The target is a bacterial lipocalin-like domain-containing protein.

Target sequence: MREIAVDGTWTVTYFFDTDEEETSNFTGYVFTFGSDGTLTAVNGSNTVTGSWAVQDDSSNSSSDDDGNSTDDDDFIITFPVPDTNDFEDLNDDWDIVSVSANKIELTDVSGGNGGTDFLTFEKN

Starting antibody Fv, with heavy (HC) and light (LC) chains each numbered sequentially: VH: EVQLVQSGAEVKKPGSSVKVSCKASGYTFTSYFMHWVRQAPGQGLEWIGEIYPGLGLTKYNQKFKDRATLTVDKSTSTAYMELSSLRSEDTAVYYCARANGRRSRRPFGVWGQGTLVTVSS VL: DIQMTQSPSSVSASVGDRVTITCKASQSIFLFLAWYQQKPGKSPKLLIYKANFLQSGVPSRFSDSGSGTDFTLTISSLQPEDFATYFCQQHFKGTYTFGGGTKVEIK

In silico complex, binder last:
Amino acid sequence: MREIAVDGTWTVTYFFDTDEEETSNFTGYVFTFGSDGTLTAVNGSNTVTGSWAVQDDSSNSSSDDDGNSTDDDDFIITFPVPDTNDFEDLNDDWDIVSVSANKIELTDVSGGNGGTDFLTFEKN
Amino acid sequence: EVQLVQSGAEVKKPGSSVKVSCKASGYTFTSYFMHWVRQAPGQGLEWIGEIYPGLGLTKYNQKFKDRATLTVDKSTSTAYMELSSLRSEDTAVYYCARANGRRSRRPFGVWGQGTLVTVSS
Amino acid sequence: DIQMTQSPSSVSASVGDRVTITCKASQSIFLFLAWYQQKPGKSPKLLIYKANFLQSGVPSRFSDSGSGTDFTLTISSLQPEDFATYFCQQHFKGTYTFGGGTKVEIK
Repeated sequence: MREIAVDGTWTVTYFFDTDEEETSNFTGYVFTFGSDGTLTAVNGSNTVTGSWAVQDDSSNSSSDDDGNSTDDDDFIITFPVPDTNDFEDLNDDWDIVSVSANKIELTDVSGGNGGTDFLTFEKN
Repeated sequence: EVQLVQSGAEVKKPGSSVKVSCKASGYTFTSYFMHWVRQAPGQGLEWIGEIYPGLGLTKYNQKFKDRATLTVDKSTSTAYMELSSLRSEDTAVYYCARANGRRSRRPFGVWGQGTLVTVSS
Repeated sequence: DIQMTQSPSSVSASVGDRVTITCKASQSIFLFLAWYQQKPGKSPKLLIYKANFLQSGVPSRFSDSGSGTDFTLTISSLQPEDFATYFCQQHFKGTYTFGGGTKVEIK
């Protein structure tokens, strides 16, 4: 997971926040996942810097070989920005839906009645 | 200016219910989670639950899930917390608090003034 | 449930002192910890969250540190208006648990 994210740069290609798609808020931003845990988004002269991590909780990892485990690994994003800033909306302990060499798909279920958020990065 | 203004103090008998209101102003009511927290006299803070007014999504602390009901009236930008089957240990100040961000799992950036609920026979 | 253990339960200090309050989570909460100040008769006020992001209007003498399970709130030079009770709160995994509080008394 980490090895894929730190390789190259990424663009947000889908962001759905509870009840509306907000992908366009991140138009033109290029994301870099640093091996030191920094997360940097750059759009021209604009730079937003935060942090990222993958929660590697082996106590929750399935050890069976069936390949159907819903892995409890989380993709954590933190930008230290005010609550009115668009990048605050990315702050979460995202659940990993899928990861490939060029695509990271994340989800988060909000509230008890089943609201769902989606965030997708695609490699540049 | 973001404000949360709560209904006045209440005195209730054991076994009854209370409904506390929280009128929000200065922000888009439907876009931020609203939380409810209580504080018994001389005690710490205890989270009751949250509601997302835009979709009516709720989540409750397991301790309260059978007795607490969170609702909203979007037309008046007002959140409500109803607690049923009251006991003397439910005597507390009840707060509404708005999330410090538009998504779930946020700390509480704006608080109402609190509503004292006293449960006594 | 994630338990938040806060210490000390109270502290007496002089104006100008450095005051340190600790909070320990029963499991890793990464950076998803917040600190609140509550003055007598008032509602809580958010001070700091997201690894040292100060809420608007909070003086720079307040800072936090830590990640995972062990967190510290520091008041670098205690002022008379800092007399209050301080609470930590985890906001990880869709539940919210507060520490028991630390009462800061000015000598």

All structures here are modeled, so every binding effect is a prediction rather than a measurement.

Problem: Should HC S104→A/LC F53→I/LC F92→M bind worse than the starting design?

Solution: No, it is predicted to bind better and becomes the template, the design on which further changes are made. HC A104 gives up a hydrogen bond to target S110. LC I53 still rests against target P80, V81 and P82, and LC M92 against target D93, so neither contact seems to need an aromatic ring. No single change can be credited with the gain.

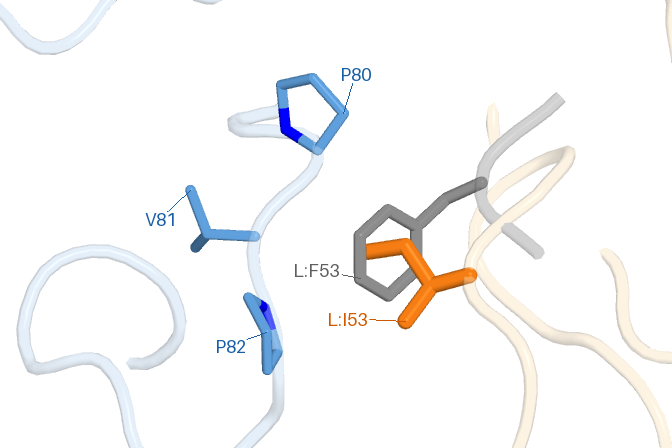
LC F53→I beside target P80, V81 and P82, with the old side chain gray, the new one orange and target residues blue. Each close-up shows one of several predicted models, with close polar atoms joined by dashes; the text follows the consensus of the predictions, so the two can differ.

Problem: Does HC L57→H/HC R105→Y/HC R106→N weaken or strengthen association with the target?

Solution: It greatly weakens predicted association, and the template stays. The variant cannot be placed reliably on the target. In the template, HC L57 lies along the target's N113–G115 loop, HC R105 forms salt bridges with target D92, D93 and D108, and HC R106 pairs with target E88. Removing two positive charges from this acidic surface is a plausible cause.

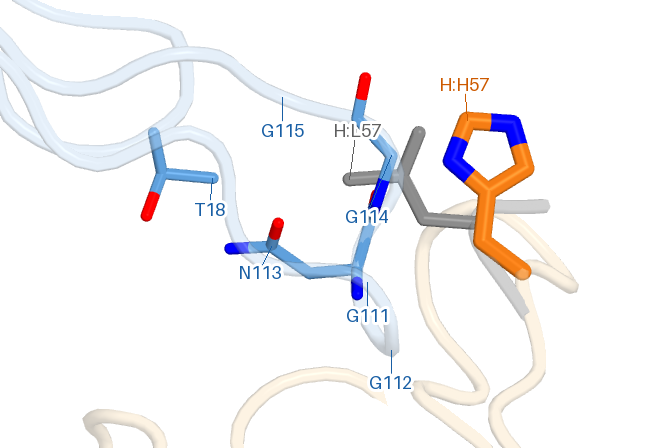
HC L57→H near target T18 and the G111–G115 loop.

Problem: Is HC R103→F/LC S28→D/LC Y49→W affinity-enhancing, affinity-reducing or neutral?

Solution: It is predicted to be strongly affinity-reducing and is dropped. Its binding geometry is uncertain, but phenylalanine cannot replace the salt bridges from HC R103 to target D17, D92, D108 and D117. The other changes may contribute, since LC S28 grazes target Q55 and LC Y49 hydrogen-bonds to the backbone of target D83.

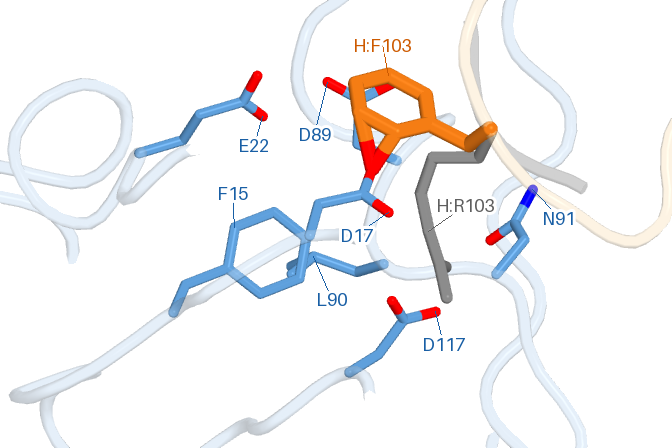
HC R103→F among target D17, E22, D89 and D117.

Problem: How does HC L57→I stack up against the template on binding?

Solution: It is roughly level in the prediction and is not kept. Isoleucine stays against target G114 and G115 while trading N113 for G111, suggesting that either aliphatic side chain fits this glycine-rich loop. HC R105 loses its bridge to target D93 without evident cost.

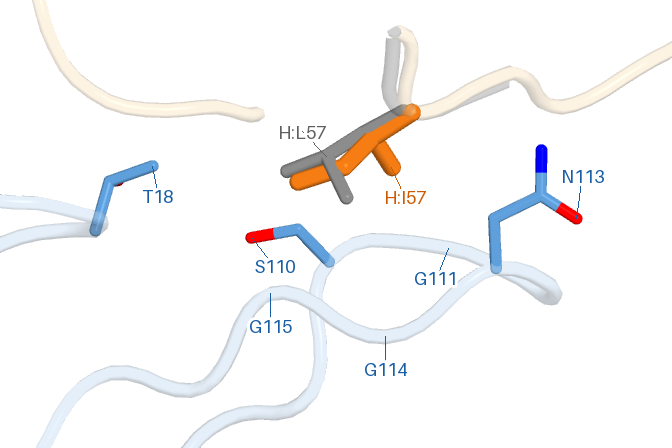
HC L57→I beside target G111, N113, G114 and G115.

Problem: Is the effect of HC L57→F/HC R102→K/LC F30→P on affinity enhancing, neutral or detrimental?

Solution: The computed effect is severely detrimental, so the template stands. No dependable bound arrangement emerges. Proline could remove the packing of LC F30 on target A53, Q55 and I76, and a ring at HC 57 could crowd the target's glycine-rich loop. HC R102 only brushes target E20 beforehand, but the three effects cannot be separated.

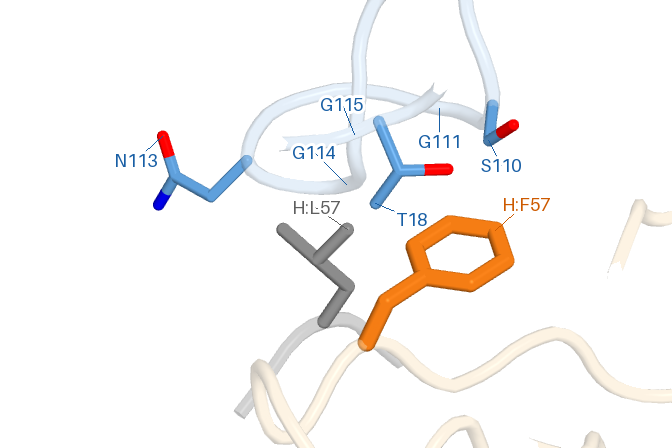
HC L57→F near target T18, N113, G114 and G115.

Problem: Is LC Y49→D an upgrade?

Solution: No, it is a predicted sidegrade and is not adopted. This framework tyrosine hydrogen-bonds to the backbone of target D83, whereas aspartate makes no lasting contact. The bond appears dispensable in this template.

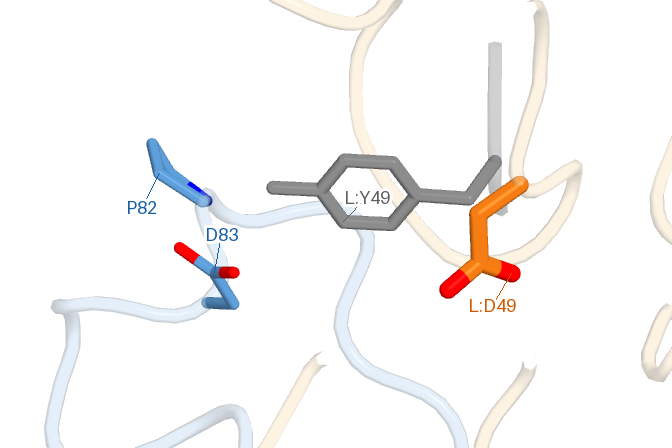
LC Y49→D beside target P82 and D83.

Problem: Should LC K93→G bind worse than the template?

Solution: Yes, it is expected to bind worse, so lysine stays. Glycine loses the salt bridge to target D74, and LC I53 slips off target P82. The missing charge probably matters, although added loop flexibility could too.

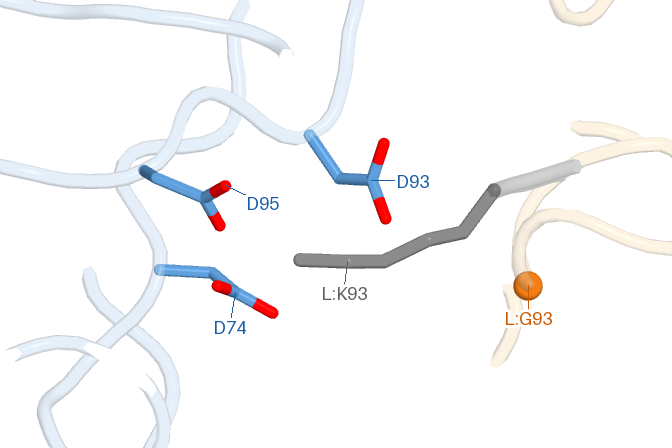
LC K93→G near target D74, D93 and D95.

Problem: Does HC R105→K weaken or strengthen association?

Solution: It strengthens modeled association and enters the template. Lysine bridges the same target residues as arginine, D92, D93 and D108, suggesting that this cluster needs positive charge more than arginine's particular shape. The contacts do not explain why lysine does better.

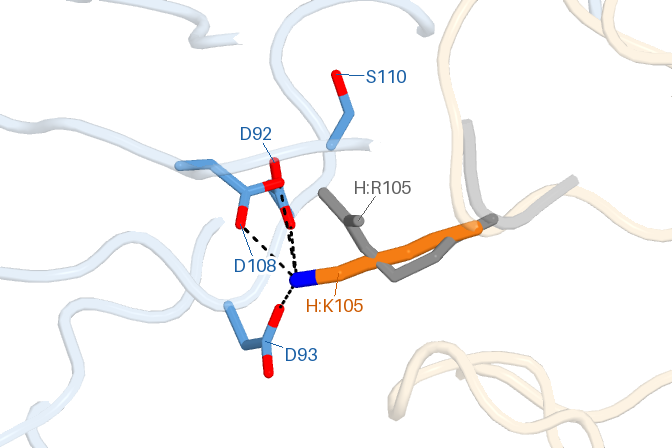
HC R105→K with target D92, D93, D108 and S110.

Problem: Does HC A104→T count as affinity-enhancing, affinity-reducing or neutral?

Solution: It is predicted to be neutral, and alanine remains. Alanine just reaches target S110, while threonine skims both D108 and S110. Such glancing contacts apparently add little.

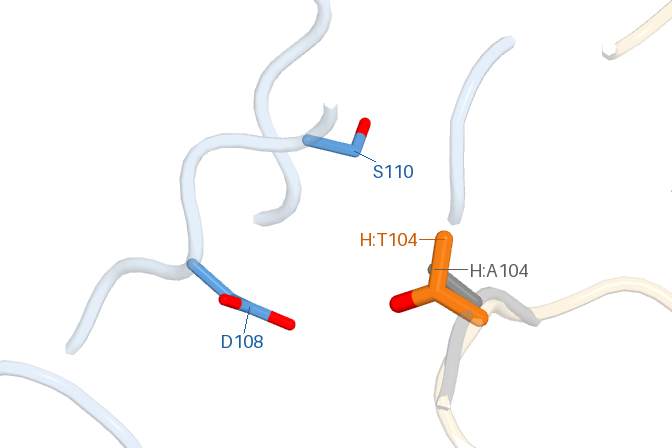
HC A104→T beside target D108 and S110.

Problem: How does HC P107→R compare with the template on binding?

Solution: It comes out ahead in the prediction and becomes the template. Proline has no stable target contact, while arginine forms salt bridges with target D83 and E88. The added charge plausibly helps, though removing proline may also reshape CDR-H3.

The binder also shifts on the target. HC K105 now pairs with target D17 and D117, HC R106 takes over target D92, D93 and D108, and HC F33 settles against target T18.

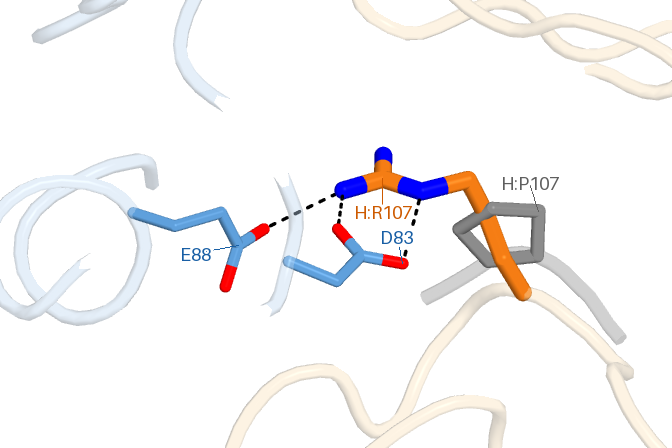
HC P107→R with target D83 and E88.

Problem: Is HC F33→P enhancing, neutral or detrimental for affinity?

Solution: It is predicted to be highly detrimental and is discarded. Proline loses the ring's contact with target T18. Hydrogen bonds from HC Y52 to target D19 and from the HC T58 backbone to target N113 also vanish, suggesting that the disturbance spreads into CDR-H2.

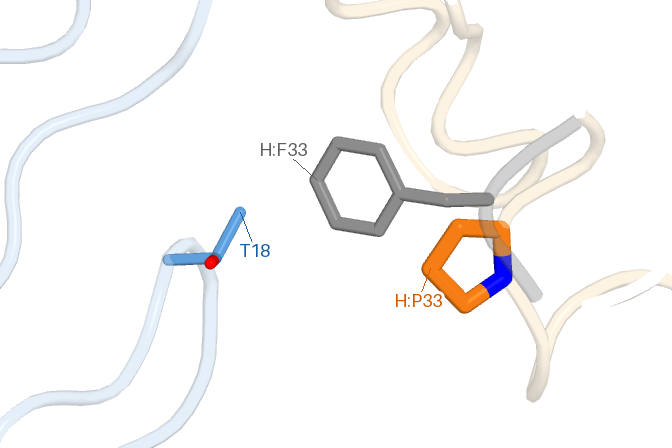
HC F33→P beside target T18.

Problem: Is HC G56→S/HC R107→H/LC M92→N an upgrade?

Solution: No, it is a large predicted downgrade, and the template holds. HC S56 makes a backbone hydrogen bond to target N113, which glycine only grazes, and LC N92 replaces packing on target D93 with a hydrogen bond. The mostly uncharged HC H107, however, offers just a hydrogen bond to target D83 in place of salt bridges to D83 and E88. That loss is a likely contributor, though it is not tested alone.

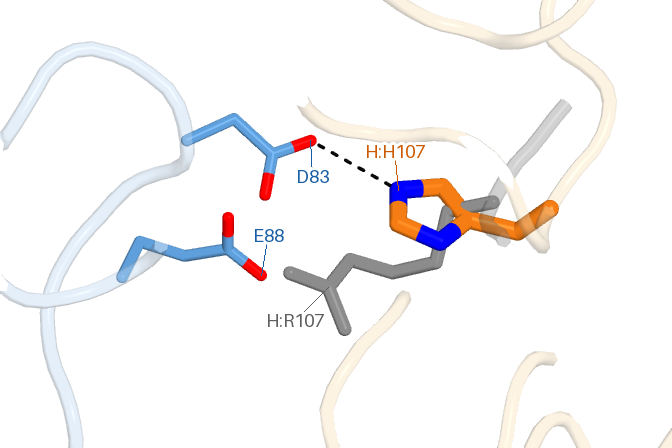
HC R107→H with target D83 and E88.

Problem: Should LC M92→F bind worse than the template?

Solution: No, predicted binding is about the same, and methionine is retained. The original phenylalanine keeps the contact with target D93 and adds I76, while HC K105 loses its links to target D17 and T18. Either hydrophobic residue seems acceptable here.

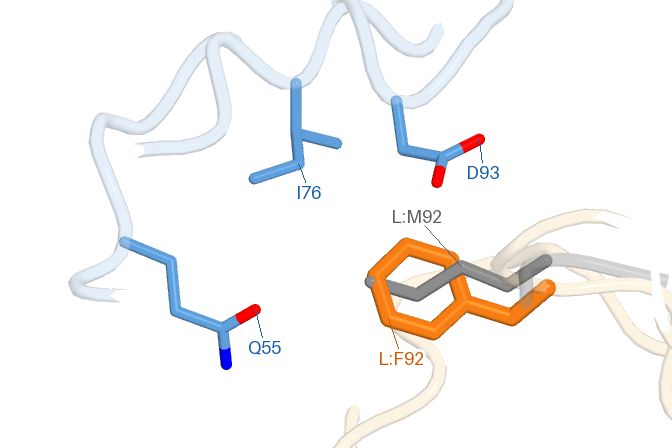
LC M92→F near target Q55, I76 and D93.

Problem: Does HC L55→Y/HC T58→Y/HC N100→S weaken or strengthen association?

Solution: It weakens computed association and is set aside. HC Y55 still lies against target D19. HC Y58 keeps a backbone hydrogen bond to target N113 and packs against it, but lacks threonine's side-chain bond there and its backbone bond to target G114. The shorter HC S100 loses a hydrogen bond to target D83. Together, these missing bonds may account for the decline.

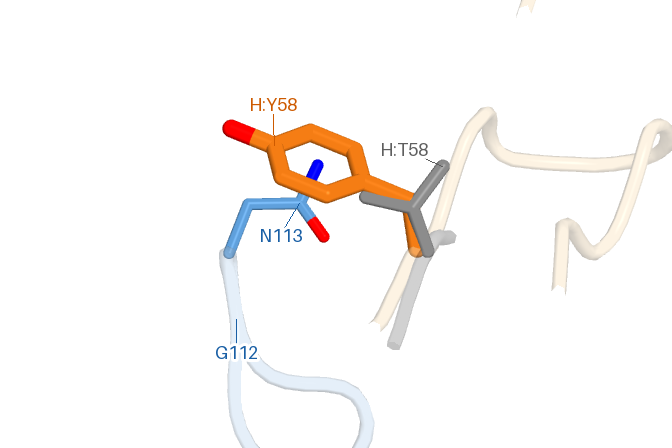
HC T58→Y beside target G112 and N113.

The best design carries HC S104→A/HC R105→K/HC P107→R/LC F53→I/LC F92→M. It has a confidently modeled interface and is predicted to bind far better than the start.

Final sequence: VH: EVQLVQSGAEVKKPGSSVKVSCKASGYTFTSYFMHWVRQAPGQGLEWIGEIYPGLGLTKYNQKFKDRATLTVDKSTSTAYMELSSLRSEDTAVYYCARANGRRAKRRFGVWGQGTLVTVSS VL: DIQMTQSPSSVSASVGDRVTITCKASQSIFLFLAWYQQKPGKSPKLLIYKANILQSGVPSRFSDSGSGTDFTLTISSLQPEDFATYFCQQHMKGTYTFGGGTKVEIK

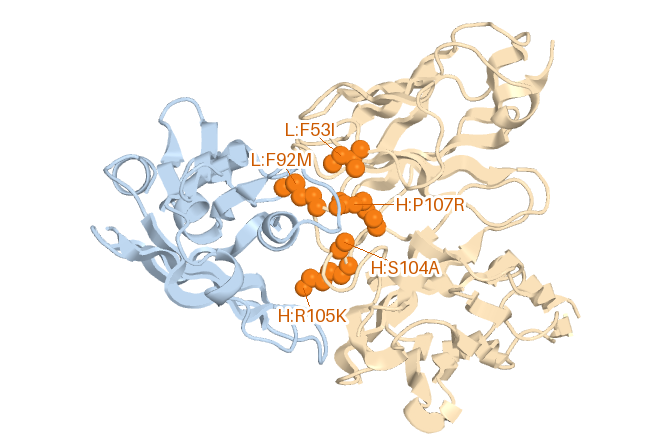
The whole final complex, with the target pale blue, the binder pale orange and side chains that differ from the start as orange spheres.

The predictions favor a positively charged CDR-H3 facing this acidic target. HC R102 and R103 engage the acids between target D17 and E22, HC K105 reaches target D17 and D117, HC R106 meets target D92, D93 and D108, and HC R107 bridges target D83 and E88. Before the binder's shift, lysine is preferred over arginine at HC 105 and over glycine at LC 93.

Around these charges, the models favor aromatic packing by HC F33 and Y52 near target T18, and by LC F30 and F32 near target I76 and T78. Compact polar residues at HC 58 and 100 supply hydrogen bonds. There is some latitude: leucine or isoleucine at HC 57, alanine or threonine at HC 104, and methionine or phenylalanine at LC 92. The predictions disfavor proline in place of a contacting aromatic residue, and combinations that strip positive charge from CDR-H3 or hydrogen bonds from HC 58 and 100.